Client: The target is the OriC-binding nucleoid-associated protein from an unclassified Erwinia.

Target sequence: MTFLDYLMKFRKVSSAESLEKLFDHLHYSLNDDRDIILMYRAADHRRAELASGGRLYDPGRVPKTVWHYVA

Starting nanobody, numbered sequentially along the chain: QVQLVESGGGVVQTGDSLMLSCTVSGHIRSSALIGWFRQTPRKQREFVAAIYNSGRITIYGNSVKGRFTVSRDNAKNMVYLRMNSLKPEDTAVYFCAVSVPGYGYYDDPDGYFYWGQGTQVTVSS

Here is the predicted structure of the unmutated complex.
């Protein structure tokens, strides 16, 4: 599973509530540290998108100013 | 807002142990990384150790691996750095910080958004 694979999972939901439910599910389902870290980063990326009114950002392209909304 | 306050610094002898505390106020996501950095006047901030707020994963800098342990206390909203076998080279101001989500690497200070004011650790010969 790649970062993009996890991001696409999170992009199937459109609300912060649904995102956090999916995050909790993956958090308790994943056992490999590498996968957990990739999933965490993808969840944060999607949190940034939802905080920006649903605007989609490519991997690595979320502006630093947008990260202030997620922090 | 997240606020961080370090405590537990002081003057100790080579070979001693010391435990630093970081009190975290405010909401932090479980995916956030809480890191310890240290700085001397002539150097950039050096990564020491980090723990994800979920408690799942810890990370250590090469110079402290095997001597330092980072841990969390969820009930008290506290992160600890236990420093064993201290050396004069460990003398520094120690900072705790919380990561900017999804930005940078765990050892990059630019990847951390909130910082404490630091606590001085001085290790005498």
């Amino acid at each position: 599973m790649t970062f993009l694979d996890y991001l696409m999972k999170f992009r199937k939901v459109s609300s912060a509530e649904s995102l956090e439910k999916l995050f909790d599910h993956l958090h308790y389902s994943l056992n490999d540290d590498r996968d957990i870290i990739l999933m965490y980063r993808a969840a944060d990326h999607r949190r940034a998108e939802l905080a920006s009114g649903g605007r989609l950002y490519d991997p690595g392209r979320v502006p630093k100013t947008v990260w202030h909304y997620v922090a | 807002q997240v606020q961080l306050v370090e405590s537990g610094g002081g003057v100790v002898q080579t070979g001693d142990s010391l435990m630093l505390s970081c009190t975290v106020s405010g909401h932090i996501r479980s995916s956030a990384l809480i890191g310890w950095f240290r700085q001397t006047p002539r150097k950039q901030r050096e990564f020491v150790a980090a723990i994800y707020n979920s408690g799942r994963i810890t990370i250590y800098g090469n110079s402290v691996k095997g001597r330092f342990t980072v841990s969390r206390d969820n009930a008290k909203n506290m992160v600890y750095l236990r420093m064993n076998s201290l050396k004069p080279e460990d003398t520094a101001v120690y900072f705790c910080a919380v990561s900017v989500p999804g930005y940078g690497y765990y050892d990059d200070p630019d990847g951390y958004f909130y910082w404490g004011q630091g606590t001085q650790v001085t290790v005498s010969s």

Consultant: The structures and binding changes discussed here are computed predictions, not measurements.

Client: If you tried S31G and F113Y in the binder, what outcome for binding would you anticipate?

Consultant: A predicted decline. The binder's S31, in CDR1, rests against target F23 and Y40 and hydrogen-bonds to D44 and R47, while its F113, in CDR3, lies against target H68 and A71. The variant has no reliable pose. Losing the serine hydroxyl may matter, but the substitutions cannot be judged separately.

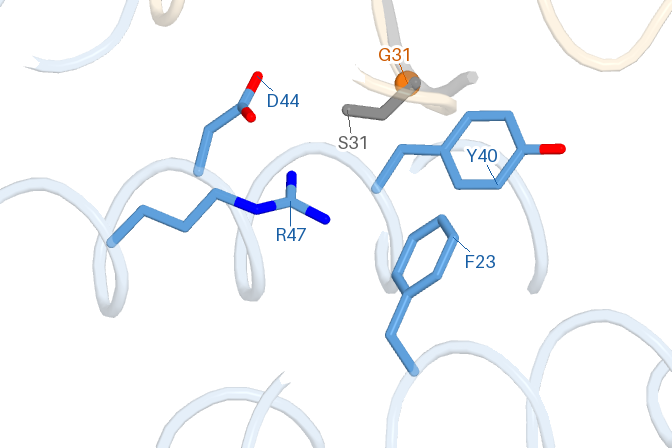
S31G beside target F23, Y40, D44 and R47, with the old side chain gray, the new one orange and the target's residues blue. Dashes in these pictures mark polar contacts in a single prediction; some don't hold up in repeat predictions, and the text doesn't count them.

Client: Is the variant with R29P, Y52R, I57G and F113R an upgrade or a downgrade?

Consultant: A large predicted downgrade, with no dependable placement. The binder's R29 pairs with target D44 and hydrogen-bonds to the backbone of V70 and A71, which a proline side chain cannot do. In CDR2, Y52 covers target I37 and Y40, and I57 meets D33, I36 and I37. Arginine and glycine probably suit that largely nonpolar helix face poorly.

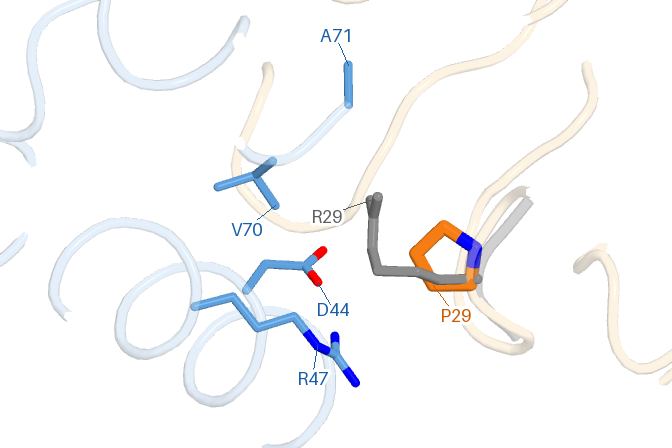
R29P laid onto the parent's pose, with target D44, R47, V70 and A71.

Client: Any binding benefit from R29V with Y103F?

Consultant: None; the pair is a predicted liability. Valine gives up the arginine's salt bridge and hydrogen bonds and only grazes target V70. The binder's Y103 lies against target K64 and W67, whereas phenylalanine just brushes W67. Binder S30 settles against target F23, apparently too little compensation.

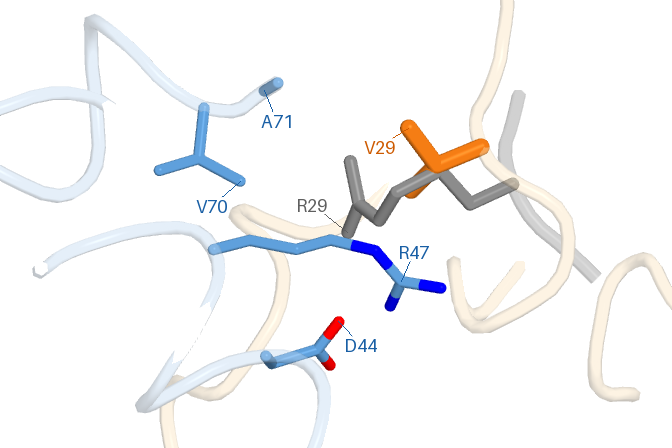
R29V with target D44, R47, V70 and A71.

Client: What would you anticipate from S30R with S31T?

Consultant: A predicted improvement, and this becomes the parent sequence. The binder's S30 hardly reaches target F23 and Y40, but arginine lies along F23 and forms a salt bridge with D24. Threonine keeps the serine's packing and hydrogen bonds while adding a methyl group. Binder S54 also gains packing on target Y40, though R29 and V100 lose theirs on target R47 and W67. The new charge pair is a plausible contributor, but neither substitution is tested alone.

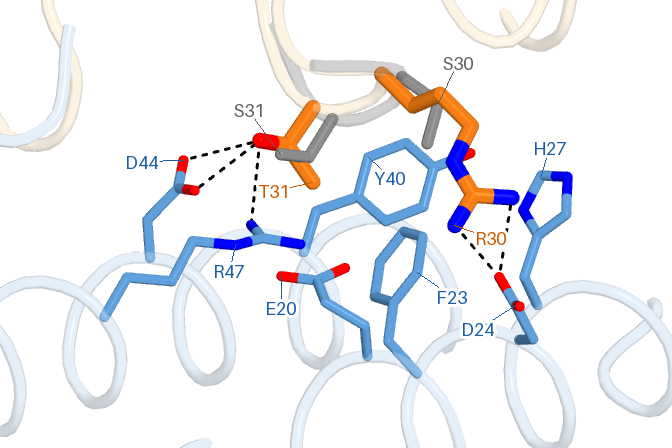
S30R and S31T with target F23, D24, Y40, D44 and R47.

Client: Are T31S, Y52R, I57G and P101F together an upgrade or a downgrade?

Consultant: A steep downgrade in the predictions, without a trustworthy pose. The binder's P101, in CDR3, nestles among target D44, W67, V70 and A71, where phenylalanine may be too bulky. Y52R and I57G again remove the side chains covering target I37. Serine at 31 is compatible with the starting interface, so it seems the least likely cause.

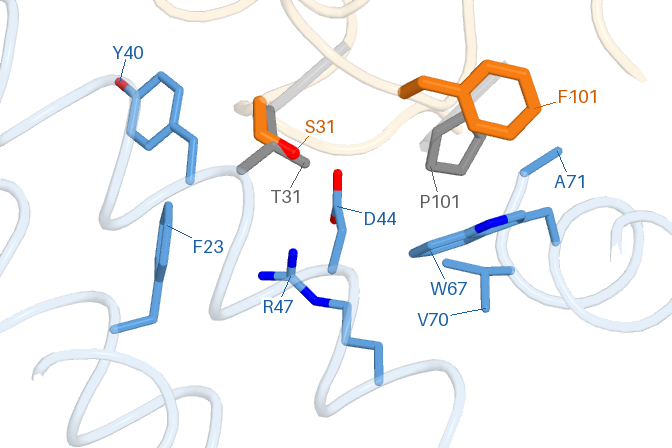
P101F and T31S laid onto the parent's pose, with target F23, Y40, D44, W67 and V70.

Client: Any benefit from R29P, R30S, T31S and P101R?

Consultant: None. They are a major predicted liability, and no convincing complex emerges. The binder loses the arginines that pair with target D44 and D24. It gains one at 101, near D44, but a long side chain may not fit where the compact proline sits.

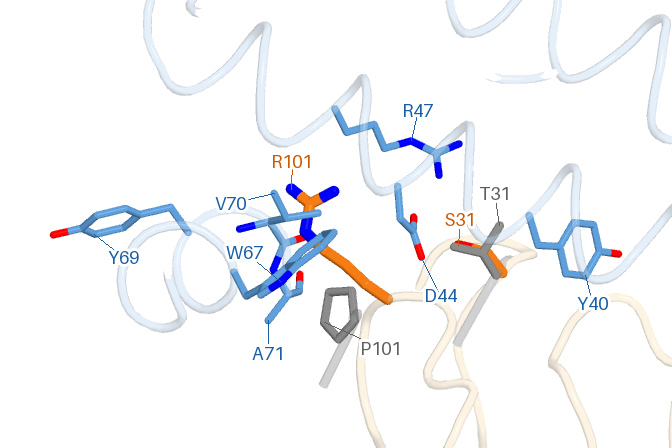
P101R and T31S laid onto the parent's pose, with target Y40, D44, R47, W67 and V70.

Client: If you tried Y52L and P101V, what would you expect?

Consultant: A large predicted decline. Leucine still meets target Y40 but misses I37. Valine leaves the proline's place by target W67, V70 and A71 for Y40 and R41, with a backbone hydrogen bond to D44. Binder V100 picks up target W67, but T31 loses its bond to target R47 and S54 its packing on Y40. Staying hydrophobic does not seem sufficient to preserve the fit.

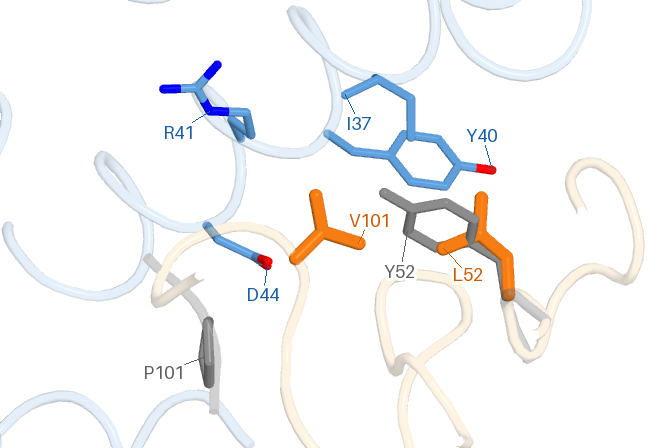
P101V and Y52L, with the old binder laid onto the new pose, beside target I37, Y40, R41 and D44.

Client: Upgrade or downgrade for T31L, R56G, P101I and G102P?

Consultant: A severe predicted downgrade, with the pose left uncertain. Leucine cannot make the binder threonine's hydrogen bonds to target D44 and R47. Glycine removes R56, a CDR2 side chain that bonds to the backbone of target H27 and L30 and rests on H27 and I36. The other substitutions probably reshape CDR3 near target W67.

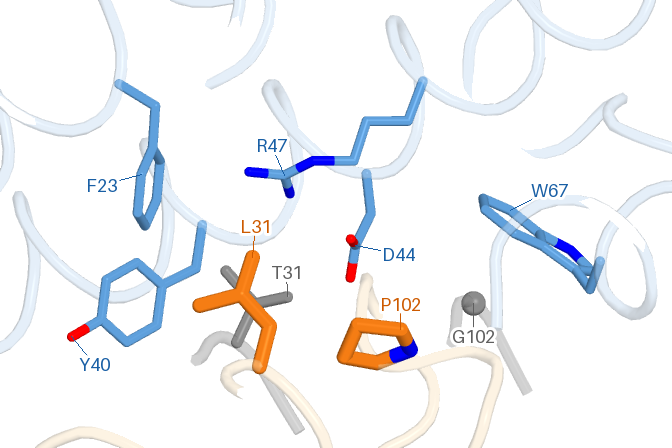
T31L and G102P with target F23, Y40, D44, R47 and W67.

Client: Any benefit from T31K with S54N?

Consultant: None; the model sees a serious liability and no settled pose. Lysine might seem a partner for target D44, but it is much longer than threonine and would also sit near the positive R47. Asparagine enlarges the binder's S54, which both hydrogen-bonds to and packs against target Y40. Crowding at either site is plausible.

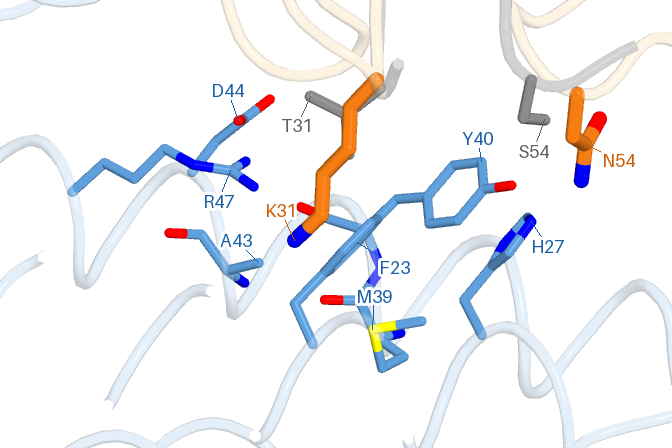
T31K and S54N laid onto the parent's pose, with target F23, H27, Y40, D44 and R47.

Client: What outcome would you anticipate from T31H with S54T?

Consultant: A sharp predicted decline. Histidine keeps the hydrogen bonds to target D44 and R47, but packs against F23 and R47 instead of F23 and Y40. Threonine still bonds to target Y40, yet its packing moves to H27. Binder V100 gains target A71. Looser coverage of Y40 may contribute, though the contacts hardly explain so large a drop.

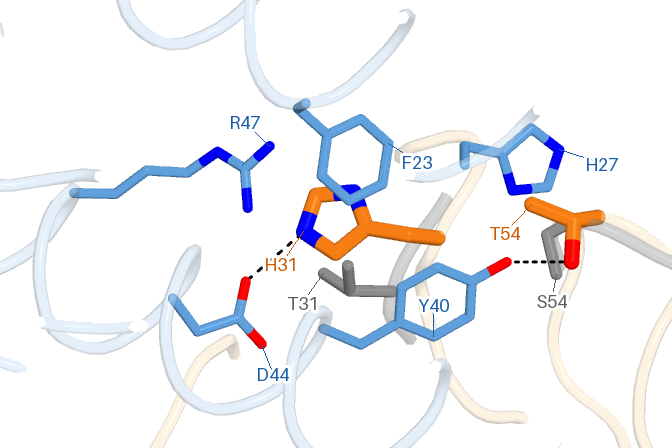
T31H and S54T with target F23, H27, Y40, D44 and R47.

Client: Is the combination of R30N, Y52Q, S54N and R56P an upgrade or a downgrade?

Consultant: A large downgrade is predicted, and no pose is credible. Asparagine at binder position 30 has no charge to pair with target D24. Glutamine lacks the ring that covers target I37 and Y40, and proline cannot replace the arginine's bonds to the target backbone. With S54 changed too, no single cause stands out.

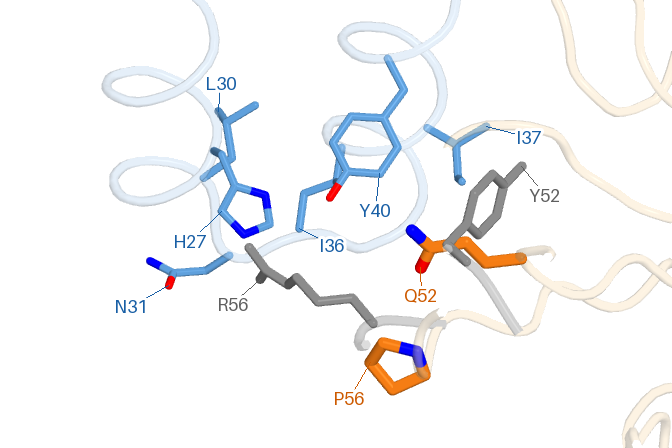
R56P and Y52Q with target H27, L30, I36, I37 and Y40.

Client: Any binding benefit from Y52N with G102S?

Consultant: None, and the predicted cost is heavy. Asparagine scarcely reaches target Y40 and leaves I37. Serine meets target R41, where the glycine only skims W67. The binder's R56 gains a salt bridge to target D33 and a bond to the backbone of N31, but R29, T31 and S54 lose their polar links to target D44, R47 and Y40, respectively. A new salt bridge need not make a better interface.

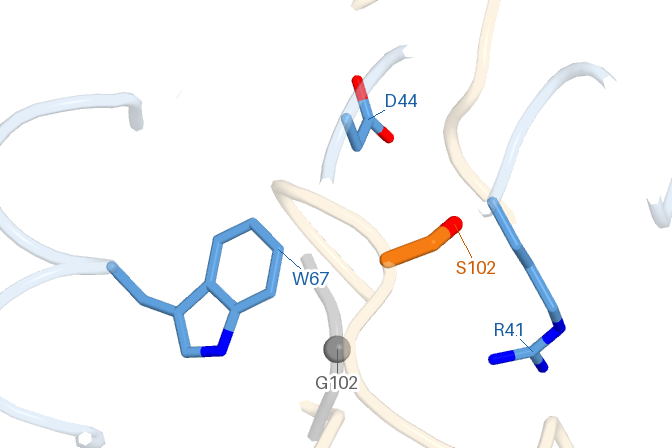
G102S with target R41, D44 and W67.

Client: If you tried R30I and Y52L, what would you expect?

Consultant: A large predicted decline. Isoleucine loses target F23 and D24 and makes only glancing contact with Y40, while leucine again misses I37. Binder S54 comes away from target Y40, and T31 loses its bond to R47. New CDR3 contacts with target W67 and R41 apparently cannot make up the difference.

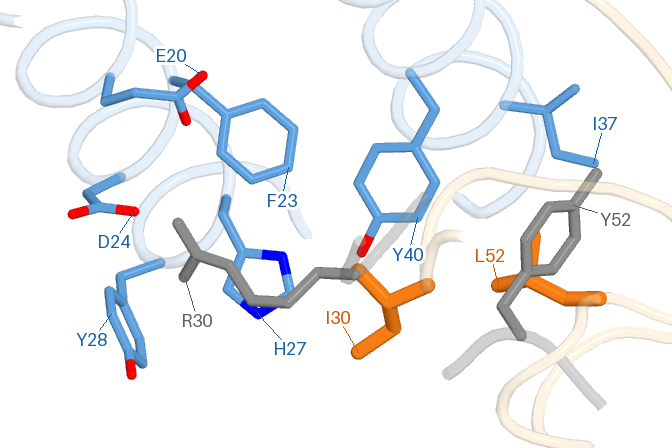
R30I and Y52L with target F23, D24, I37 and Y40.

Client: Is R30W with I57Y an upgrade or a downgrade?

Consultant: A substantial predicted downgrade. Tryptophan lies against target F23 and H27 but cannot form a salt bridge with D24. Tyrosine touches target I37 yet loses the isoleucine's contacts with D33 and I36. The binder's R29 and P101 also disengage from target D44. The larger rings may displace the binder rather than fill useful space.

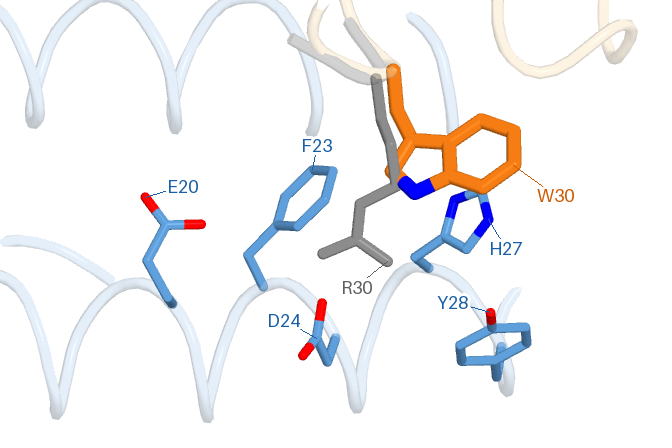
R30W with target F23, D24, H27 and Y28.

Client: Any benefit from I57V, V100A, P101S and G111S?

Consultant: Yes, a predicted benefit, and all four enter the parent sequence. Valine keeps the isoleucine's contacts with target D33, I36 and I37. Alanine trades a faint touch on target W67 for one on A71, serine at 101 retains only D44, and position 111 has no lasting target contact either way.

The binder's F113 now reaches target W67, and G102 bonds to D44 through its backbone. Binder R29 pairs with target E20 in place of D44, while T31 bonds to D44 but no longer R47. Smaller side chains may let CDR3 settle better, though no substitution can be credited individually.

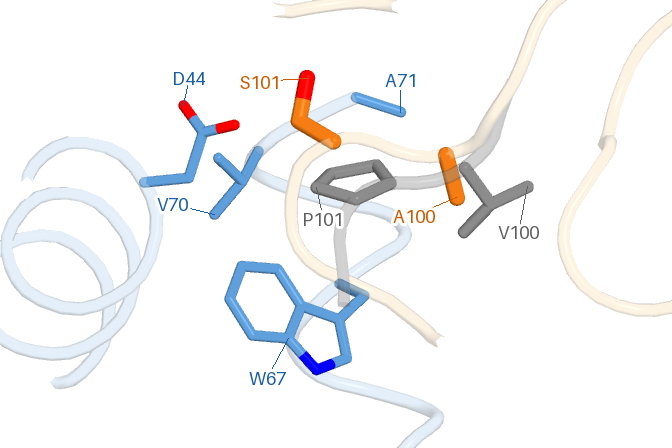
P101S and V100A with target D44, W67, V70 and A71.

Client: What would you anticipate from T31I with Y52I?

Consultant: A steep predicted decline, with no reliable pose. Isoleucine is branched like threonine but lacks the hydroxyl for target D44. At binder position 52, it probably cannot span target I37 and Y40 as tyrosine does.

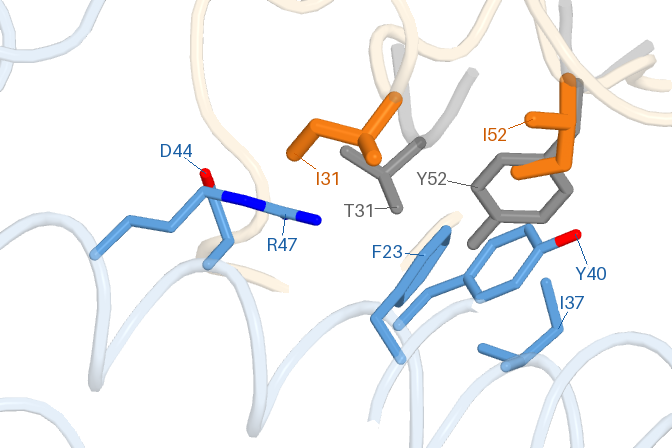
T31I and Y52I with target F23, I37, Y40 and D44.

Client: Upgrade or downgrade for R29Y, T31P, Y52K and G102Q?

Consultant: A major predicted downgrade, lacking a dependable pose. The binder gives up the charge that pairs with target E20, the hydroxyl that bonds to D44 and the ring over I37 and Y40. Glutamine at 102 could also disturb the backbone shape that lets glycine bond to target D44.

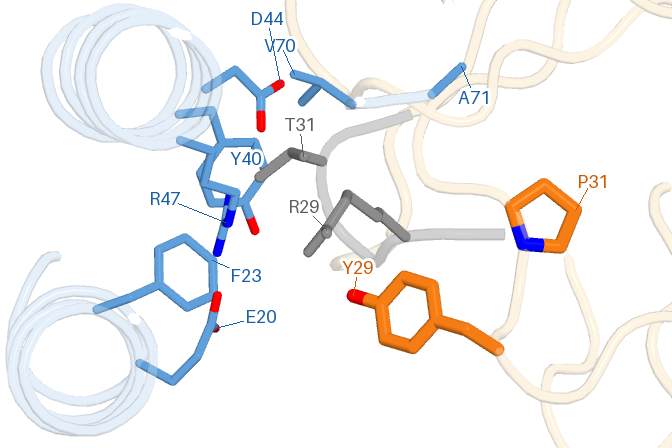
R29Y and T31P laid onto the parent's pose, with target E20, F23, Y40, D44 and R47.

Client: Any benefit from R30W, S54H, R56Y and S101R?

Consultant: None. They are a severe predicted liability, and the binder finds no clear placement. Aromatic rings replace the arginines that engage target D24 and the backbone of H27 and L30. The small serines against target Y40 and D44 become much larger residues, which may crowd those sites.

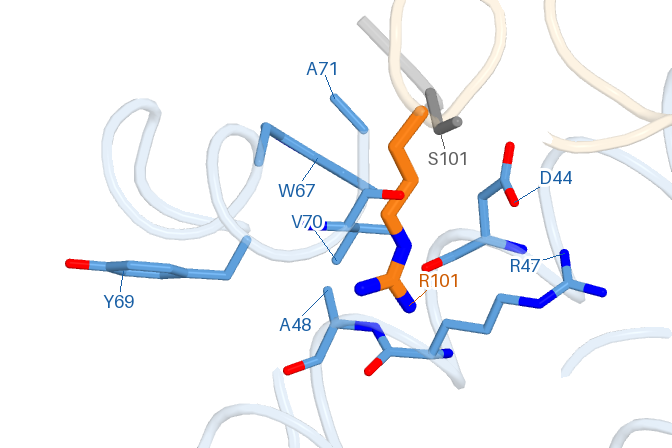
S101R laid onto the parent's pose, with target D44, R47, W67 and V70.

Client: If you tried R29L and T31N, what would you expect?

Consultant: A large predicted decline. Leucine rests on target R47 without the arginine's charge repulsion, but loses the salt bridge to E20 and the bond to the backbone of V70. Asparagine keeps the threonine's contacts and adds a hydrogen bond to target R47. Binder S54 and V57 lose packing on target Y40 and I36. The contacts point toward R29L, although the pair is not separated.

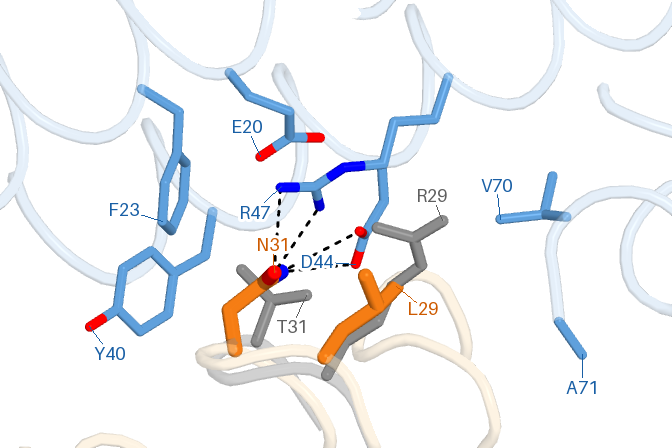
T31N and R29L with target E20, F23, Y40, D44, R47 and V70.

Client: Which design comes out best overall?

Consultant: The one carrying S30R, S31T, I57V, V100A, P101S and G111S. It is predicted to bind far better than the start, with moderate confidence in its interface.

Its sequence: QVQLVESGGGVVQTGDSLMLSCTVSGHIRRTALIGWFRQTPRKQREFVAAIYNSGRVTIYGNSVKGRFTVSRDNAKNMVYLRMNSLKPEDTAVYFCAVSASGYGYYDDPDSYFYWGQGTQVTVSS

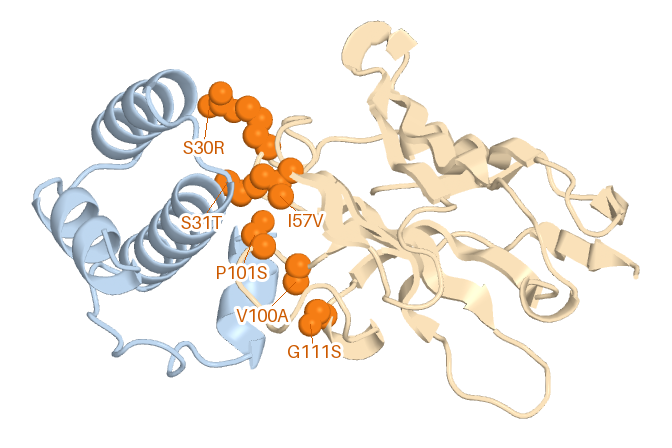
The whole final complex, with the target pale blue, the binder pale orange and the side chains that differ from the start as orange spheres.

Client: What does this target want from a binder?

Consultant: In CDR1, the predictions favor arginines at 29 and 30, reaching the acidic target residues E20 and D24, and a small hydroxyl side chain at 31, between target F23, Y40 and D44. In CDR2, they favor tyrosine at 52 across target I37 and Y40, serine at 54 against Y40, arginine at 56 for the backbone of H27 and L30, and valine or isoleucine at 57 against I36 and I37. In CDR3, they favor compact residues at 100 to 102, with 101 and 102 beside target D44, and aromatic Y103 and F113 around target W67.

They disfavor removing those arginines, replacing the binder's Y52, or adding bulk at 31, 54, 57 or 101. Every trial combines substitutions, so these preferences are inferred from recurring patterns rather than established position by position.